Nanobody variants against a Bacillaceae PP2C phosphatase

The starting design was a 118-residue nanobody (VHH), modelled against a patch of strands and loops on a PP2C family serine/threonine-protein phosphatase from Bacillaceae. It met the target mainly through CDR2. All structures and outcomes here came from computer prediction, with nothing measured in an assay.

Target sequence: MIEEHSVDQRIDLSTFQRSKIEGQCNGDSFFTKETDDYFVCLVADGLGSGQLAHDASTKAVKVVEEHHDDDVEMLVQRCNQALSNTRGAVLTLFKVHFKSNVLEYCGVGNIRLIIGLPSGKLIHAIPKTGFLSGKPTKLQVRQVDYPEGSMFVAYSDGVELSSPDKRNVMRARSPKIAASLLKQKALATKDDMTCVIGKLT

Starting nanobody: EVQLVESGGGVVQPGGSLRLSCAASGFTFSDYGMAWYRQAAGIERELIASIMRRGYAYYVDSVKGRFTISRDNSENTMYLQMNSLRAEDTGLYYCARLDNGVSDNAYWGQGTLVTVSS

Predicted structure:
Amino acid sequence: MIEEHSVDQRIDLSTFQRSKIEGQCNGDSFFTKETDDYFVCLVADGLGSGQLAHDASTKAVKVVEEHHDDDVEMLVQRCNQALSNTRGAVLTLFKVHFKSNVLEYCGVGNIRLIIGLPSGKLIHAIPKTGFLSGKPTKLQVRQVDYPEGSMFVAYSDGVELSSPDKRNVMRARSPKIAASLLKQKALATKDDMTCVIGKLT
Amino acid sequence: EVQLVESGGGVVQPGGSLRLSCAASGFTFSDYGMAWYRQAAGIERELIASIMRRGYAYYVDSVKGRFTISRDNSENTMYLQMNSLRAEDTGLYYCARLDNGVSDNAYWGQGTLVTVSS
Repeated sequence: MIEEHSVDQRIDLSTFQRSKIEGQCNGDSFFTKETDDYFVCLVADGLGSGQLAHDASTKAVKVVEEHHDDDVEMLVQRCNQALSNTRGAVLTLFKVHFKSNVLEYCGVGNIRLIIGLPSGKLIHAIPKTGFLSGKPTKLQVRQVDYPEGSMFVAYSDGVELSSPDKRNVMRARSPKIAASLLKQKALATKDDMTCVIGKLT
Repeated sequence: EVQLVESGGGVVQPGGSLRLSCAASGFTFSDYGMAWYRQAAGIERELIASIMRRGYAYYVDSVKGRFTISRDNSENTMYLQMNSLRAEDTGLYYCARLDNGVSDNAYWGQGTLVTVSS
């Protein structure tokens, strides 16, 4: 299990990732980056298993790593093109724009994104059904007001959360505490897992 | 009660311009994101552009560079400046209030008709 925590940026960030089989590749991949103007996050899961799934999700990561200053819709289209000649992948991509306090997201498949507002309200960012494999597709891009104190949790389908669990995780005082709660729930899973948790400070 | 009233629609030639307005009442306008949707005959309403509380604007590809969304919180009014109009822009244009920045729970106006024809 790989864990990282960051506190000195606009996004207080905690991540963890676990492969279903120790020492073998994880079919999930993620990428995060913070610039002066925005934070970007991708969580991707390649279809199938093993090296083919890992290769697919890694192609999406490389696209975002190289082109993250593009808007969300363009990034997902680039990911789609890069997934030609693969079995495909599912993904959720989002940006937090610091000047405007907006989270902008686009998802295809089943990578979950939950947004907790300072009021305590939860927003479930529902991805479009399907997967990306290079075929032309119409994307759904959405925007959410995301003021200081807002939190997100992005996670792959290897993590299962009940409604009470979602509330407890999203009410945690910090992403580090939220990550600890998620890790306790994730210990029972037998699939690849990726969680990215952040809070706008 | 929430009310959204669109105006500014009309008939225009290709290449022309129109400015749509949406007058809002019954809520604190500055607390909400707003959007324009378009409905062509026989097609579901589609998002054209949105503007969030602090002015973050989003446009679908088919209108980027031609349309500009804006808001005036002191007048409780949202605008859509439409330039370089094309026949495919013909349709009924709806103003919407976004709940928590999400269009799935939007409140709608009655629509204003835009016709682009020679």

Numbering runs sequentially along each chain, not by an antibody scheme. In CDR2, S50, M52, R53 and Y58 lay along target residues V141 to D145, while R54 and Y56 reached the target stretch from H97 to E104. N100 of CDR3 rested against target K121 and I123. In the framework, K64 formed a salt bridge with target D71, and D61 sat near the similarly charged target E73. Each round altered the current lead, meaning the best design so far, and was compared with it.

Round 1 changed M to N at position 52, and predicted binding was greatly reduced. The methionine had nestled against target V102, Q143, V144 and D145, whereas the variant could not be placed reliably. A shorter, polar side chain probably covered this partly hydrophobic patch poorly.

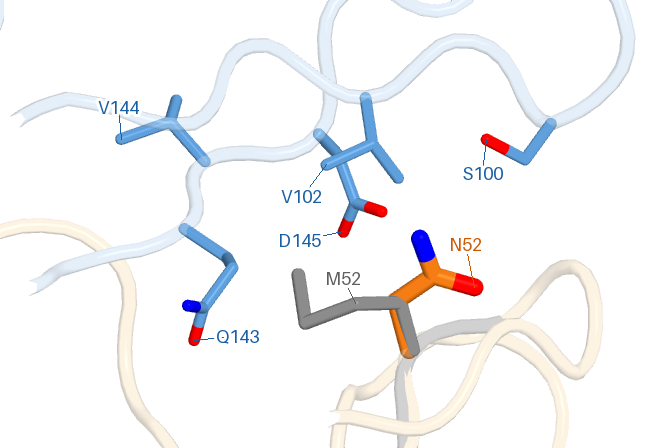
M (gray) to N (orange) at position 52, overlaid on the earlier pose, with target S100, V102, Q143, V144 and D145 in blue. Throughout, dashed lines are the polar contacts of just the one model drawn; the text goes by what most predictions agree on, which may be fewer bonds.

Round 2 tried R to H at position 53, which ranked far lower. Arginine had leaned on target D145, and with histidine the model found no dependable arrangement. The shorter, mostly neutral ring may have been a poor partner for that acidic residue.

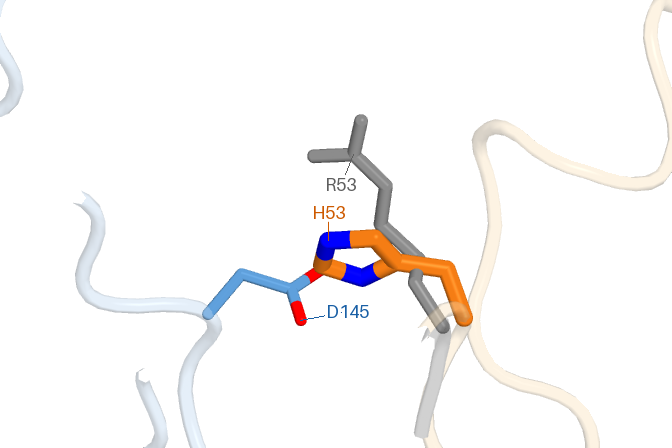
R to H at position 53, overlaid on the earlier pose, beside target D145.

In round 3, R to P at position 53 brought a large predicted loss. The contact with target D145 gave way to an uncertain placement. Proline restricts the backbone and lacks an amide hydrogen, either of which could have disturbed CDR2.

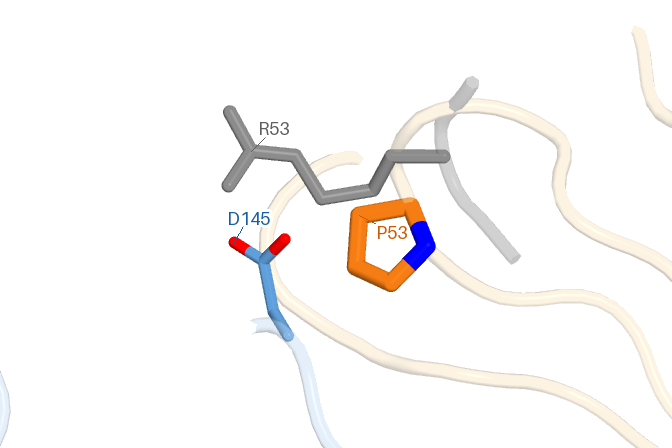
R to P at position 53, with target D145.

Round 4, Y to F at position 58, made the nanobody much less likely to bind, by the model. Tyrosine had lain against target V141 and Q143, but the variant had no reliable fit. Only a hydroxyl was removed, and it had shown no hydrogen bond, so the contacts did not explain the result.

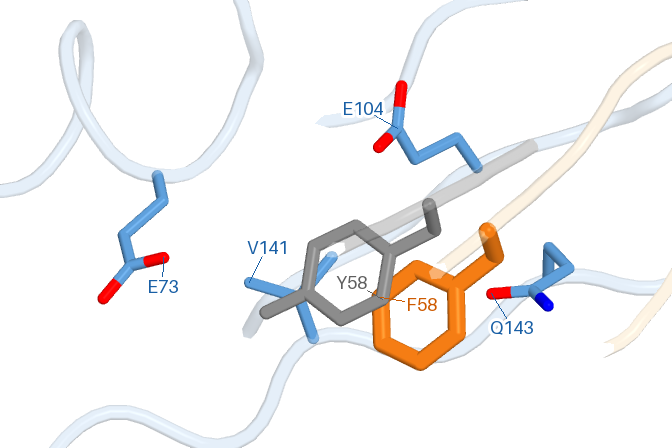
Y to F at position 58, with target E73, E104, V141 and Q143.

Round 5 paired M to L at position 52 with S to G at position 103, and ranked far lower. The complex became uncertain. Branched leucine may have fitted the methionine's site at target V102 and V144 badly, or glycine may have loosened CDR3, where the serine had made no consistent contact. The two effects could not be separated.

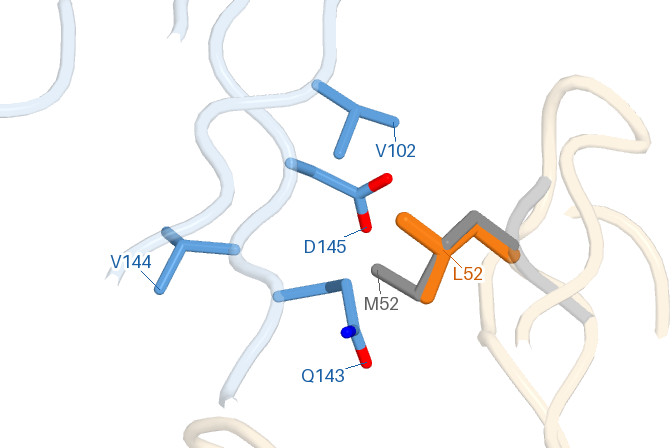
M to L at position 52, overlaid on the earlier pose, with target V102 and Q143 to D145.

The substitution in round 6, Y to T at position 56, was predicted to impair binding severely. Tyrosine had hydrogen-bonded to target H97 and E104 while also touching S100, V102 and Q143. Threonine keeps a hydroxyl but was probably too short to span these residues, and no convincing binding mode emerged.

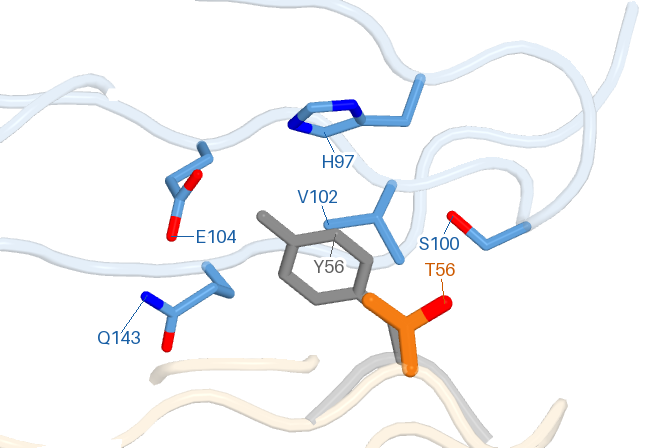
Y to T at position 56, overlaid on the earlier pose, with target H97, S100, V102, E104 and Q143.

With R to Y at position 54 in round 7, predicted binding fell sharply. Arginine had hydrogen-bonded to the backbone of target K99 and lain along S100 and N101. The variant's position was unresolved, perhaps because a rigid ring could not follow this loop as flexible arginine did.

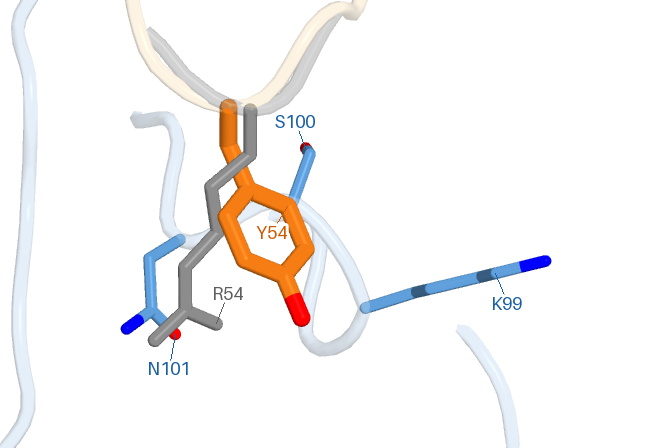
R to Y at position 54, overlaid on the earlier pose, with target K99, S100 and N101.

Round 8 tested Y to W at position 56, a large predicted loss. The model could not dock the variant with any certainty. Tryptophan is bulkier and has no hydroxyl, so it presumably could not reproduce the tyrosine's bonds to target H97 and E104.

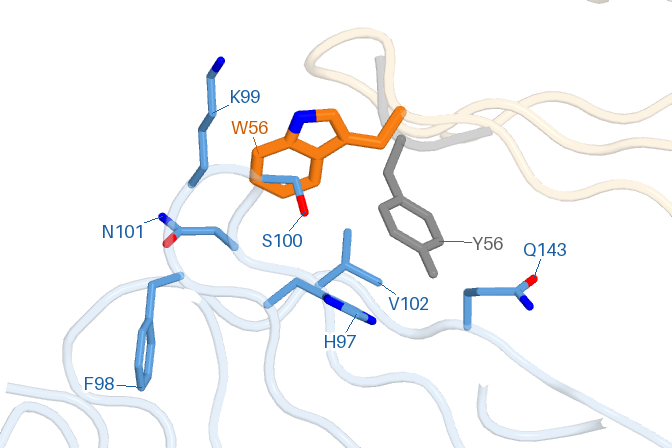
Y to W at position 56, overlaid on the earlier pose, with target H97 to V102 and Q143.

Round 9 changed S to G at position 50 and ranked far lower, leaving the starting design as the current lead. Serine had hydrogen-bonded to target Q143, and the variant lacked a trustworthy placement. Losing that bond, or making the base of CDR2 more flexible, could have been responsible.

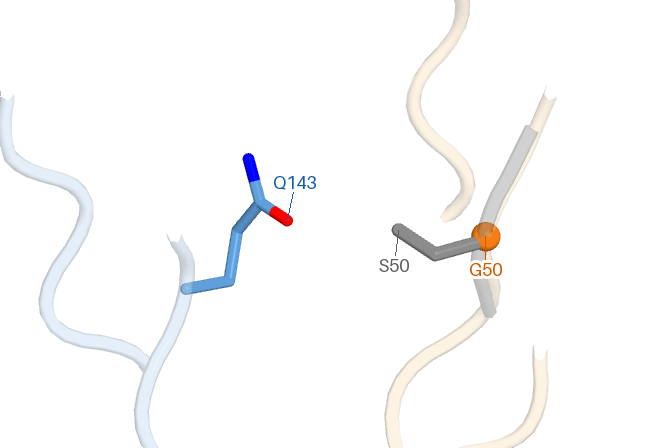
S to G at position 50, overlaid on the earlier pose, with target Q143.

In round 10, R to I at position 53 improved predicted binding. Isoleucine stayed against target D145, and its backbone now made a hydrogen bond to that residue. A positive charge was apparently unnecessary here, and the beta-branched side chain may have helped orient the main chain. This variant became the current lead.

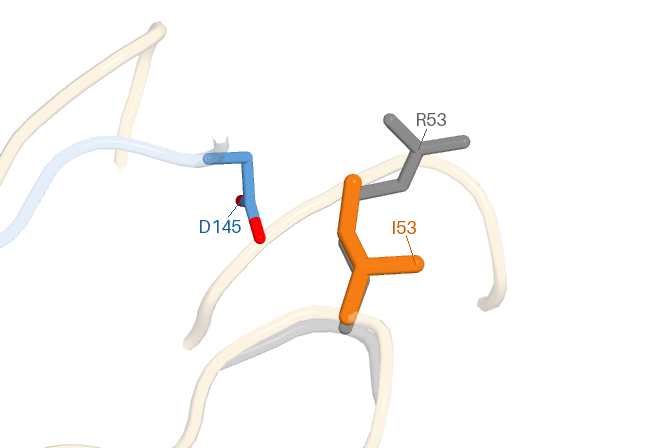
R to I at position 53, with target D145.

Round 11 combined I to T at position 53 with S to D at position 103, for a predicted gain. Threonine kept the packing and backbone bond to target D145 and added a side-chain hydrogen bond to it. Serine 103 had grazed target Y105 and R142, while the aspartate had no consistent partner.

Elsewhere, binder E46 gained a salt bridge with target K138, binder Y56 settled against target Q143, and the backbone of binder D99 bonded to target K121. Binder K64 and N100 lost their respective contacts with target D71 and K121. The threonine hydroxyl was a plausible contributor, but neither substitution was tested alone. Both were carried forward.

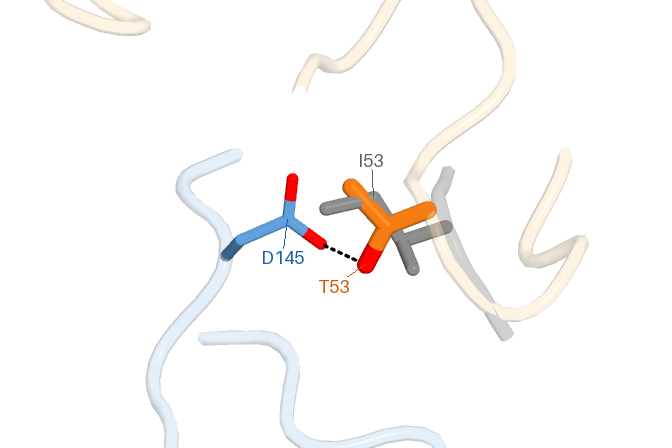
I to T at position 53, with target D145.

Round 12, M to G at position 52, ranked far below the current lead. Glycine removed the side chain that had covered target V102 and Q143 to D145, and the model no longer settled on a complex. Together with the asparagine result, this suggested a need for hydrophobic bulk here.

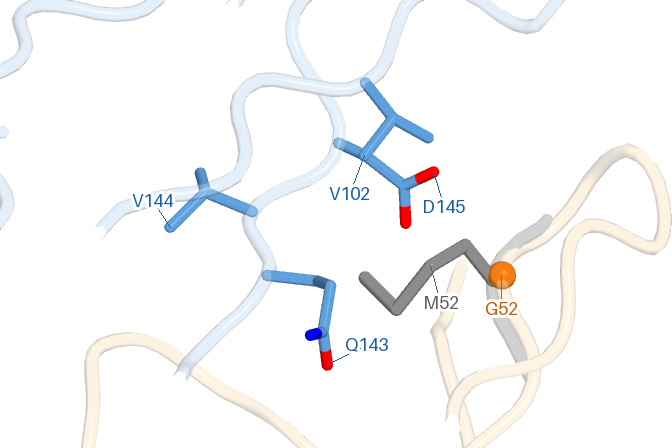
M to G at position 52, overlaid on the earlier pose, with target V102 and Q143 to D145.

Round 13 changed G to T at position 101 in CDR3, making the design more likely to bind, by the model. Glycine had only brushed target Q143 and V144, whereas threonine hydrogen-bonded to the Q143 backbone. Binder N100 gained a backbone-to-backbone bond with target D145, and binder D104 a salt bridge with target K121, suggesting that CDR3 lay more snugly along the strand. The links from binder E46 to target K138 and from binder S50 to target Q143 disappeared. This design became the current lead.

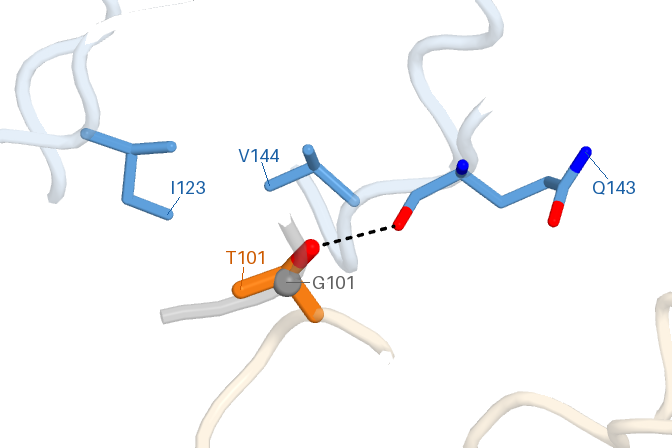
G to T at position 101, with target I123, Q143 and V144.

Round 14 joined T to R at position 53 with D to I at position 99, and predicted binding was greatly reduced. Arginine still touched target D145 but made neither of the threonine's hydrogen bonds. Isoleucine gave up the aspartate's salt bridge and backbone bond to target K121. Either loss could have mattered, and a gained contact between binder N100 and target I123 evidently did not compensate.

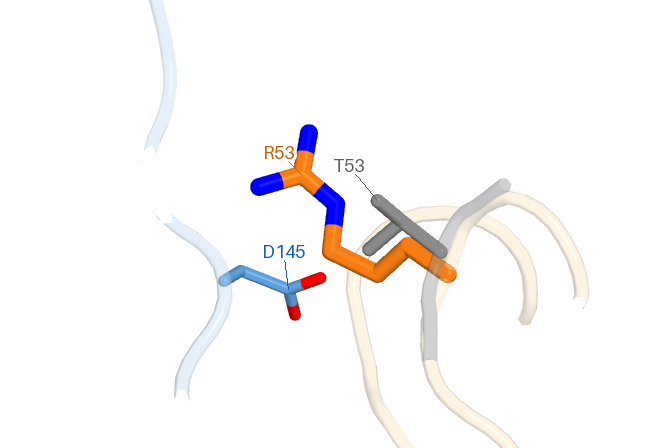
T to R at position 53, with target D145.

In round 15, Y to A at position 56 produced a large predicted loss. Alanine scarcely reached target S100 and V102, and the bonds to target H97 and E104 were gone. Binder Y58 left target V141, and binder N100 and T101 lost their bonds to the target backbone, although N100 picked up target I123. The tyrosine therefore seemed to steady the wider interface.

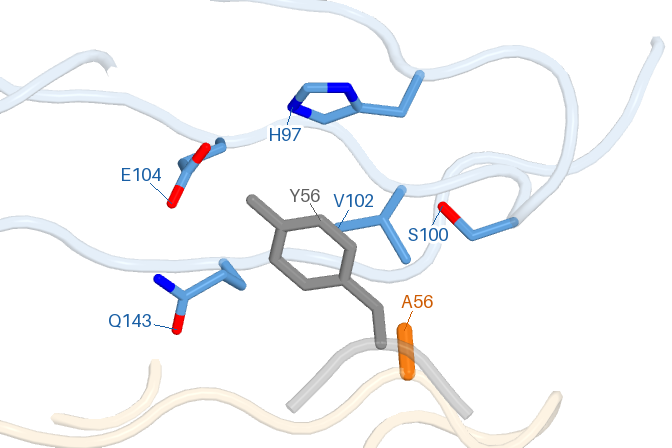
Y to A at position 56, with target H97, S100, V102, E104 and Q143.

Round 16 tried D to Q at position 103, which ranked lower. In the current lead, the aspartate had come to rest against target R142 and form a salt bridge with it. Neutral glutamine hydrogen-bonded to target Y105 instead. Binder K64 regained target D71, but the backbone bonds from binder D99 and N100 to target K121 and D145 were lost. The charge pair may have helped hold CDR3 in place.

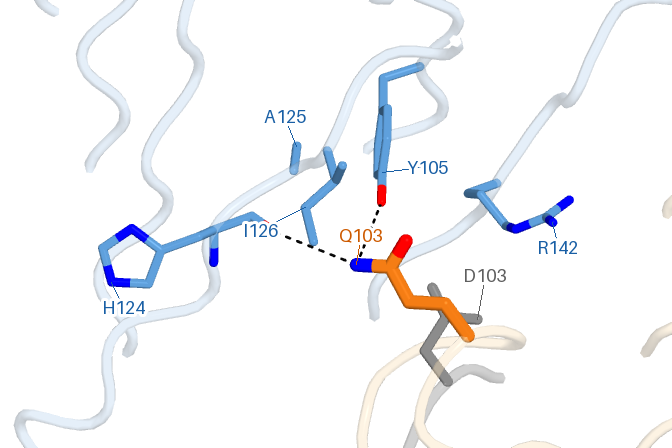
D to Q at position 103, with target Y105, H124, A125, I126 and R142.

Round 17 applied R to Y at position 54 to the current lead, and was predicted to impair binding severely. As in round 7, the arginine's contacts with target K99, S100 and N101 gave way to an unreliable placement. The added CDR3 contacts apparently could not cover for them.

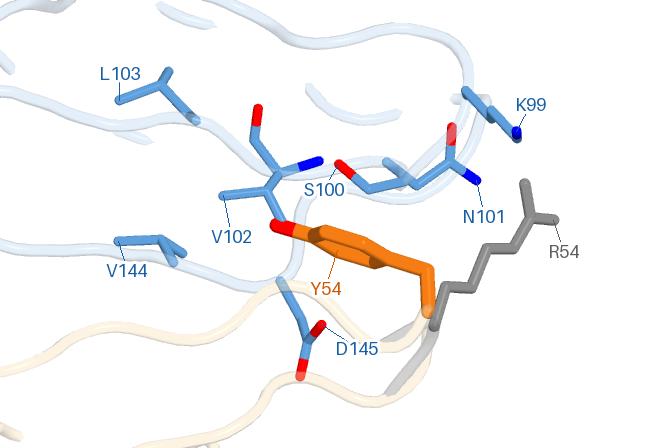
R to Y at position 54, overlaid on the earlier pose, with target K99 to L103, V144 and D145.

Round 18 combined T to R at position 53 with N to D at position 100, and ranked far lower. Arginine retained the packing and backbone bond to target D145 but not the side-chain bond. Asparagine had touched target L117 and paired with the D145 backbone, while aspartate lay against target I123. The nanobody shifted, breaking the bonds from binder D99 to target K121 and from binder T101 to target Q143. Repulsion between the new aspartate and target D145 was possible, though the effect could not be assigned to one substitution.

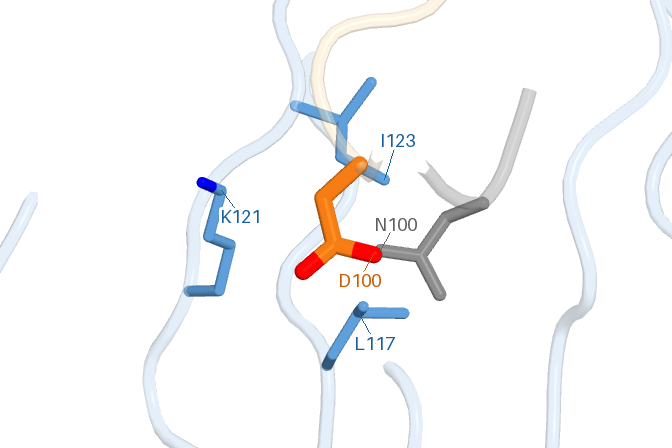
N to D at position 100, with the old binder overlaid on the new pose, near target L117, K121 and I123.

The best design overall came from round 13 and ranked far higher than the start. It carried R to T at position 53, G to T at position 101 and S to D at position 103.

Final nanobody: EVQLVESGGGVVQPGGSLRLSCAASGFTFSDYGMAWYRQAAGIERELIASIMTRGYAYYVDSVKGRFTISRDNSENTMYLQMNSLRAEDTGLYYCARLDNTVDDNAYWGQGTLVTVSS

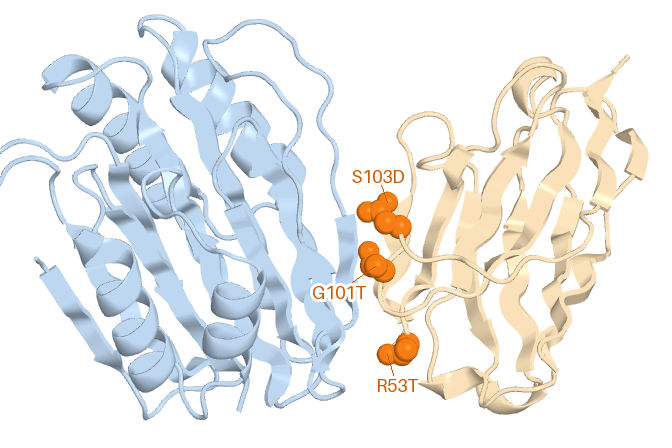
The whole final complex, with the target pale blue, the binder pale orange and side chains that differ from the start as orange spheres.

The predictions favored a binder that held target R142 to D145 with both CDR2 and CDR3. In CDR2, that meant a long, hydrophobic methionine at 52, a small hydrogen-bonding threonine at 53 for target D145, arginine at 54 for the target K99 loop, and tyrosines at 56 and 58, the former reaching target H97 and E104. In CDR3, it meant neutral, polar N100 and T101 bonding to the target backbone, with aspartates at 99 and 104 facing target K121 and at 103 facing target R142. The evidence was thinner for binder positions 99 and 100, changed only alongside another substitution, and for 104, which was never varied.

The predictions argued against shortening binder M52, placing histidine or proline at 53, putting tyrosine at 54, replacing either interface tyrosine even with another aromatic residue, or removing the charge at 103. Glycine at 50 was also disfavored in the starting design, although the best design no longer used that serine's hydrogen bond.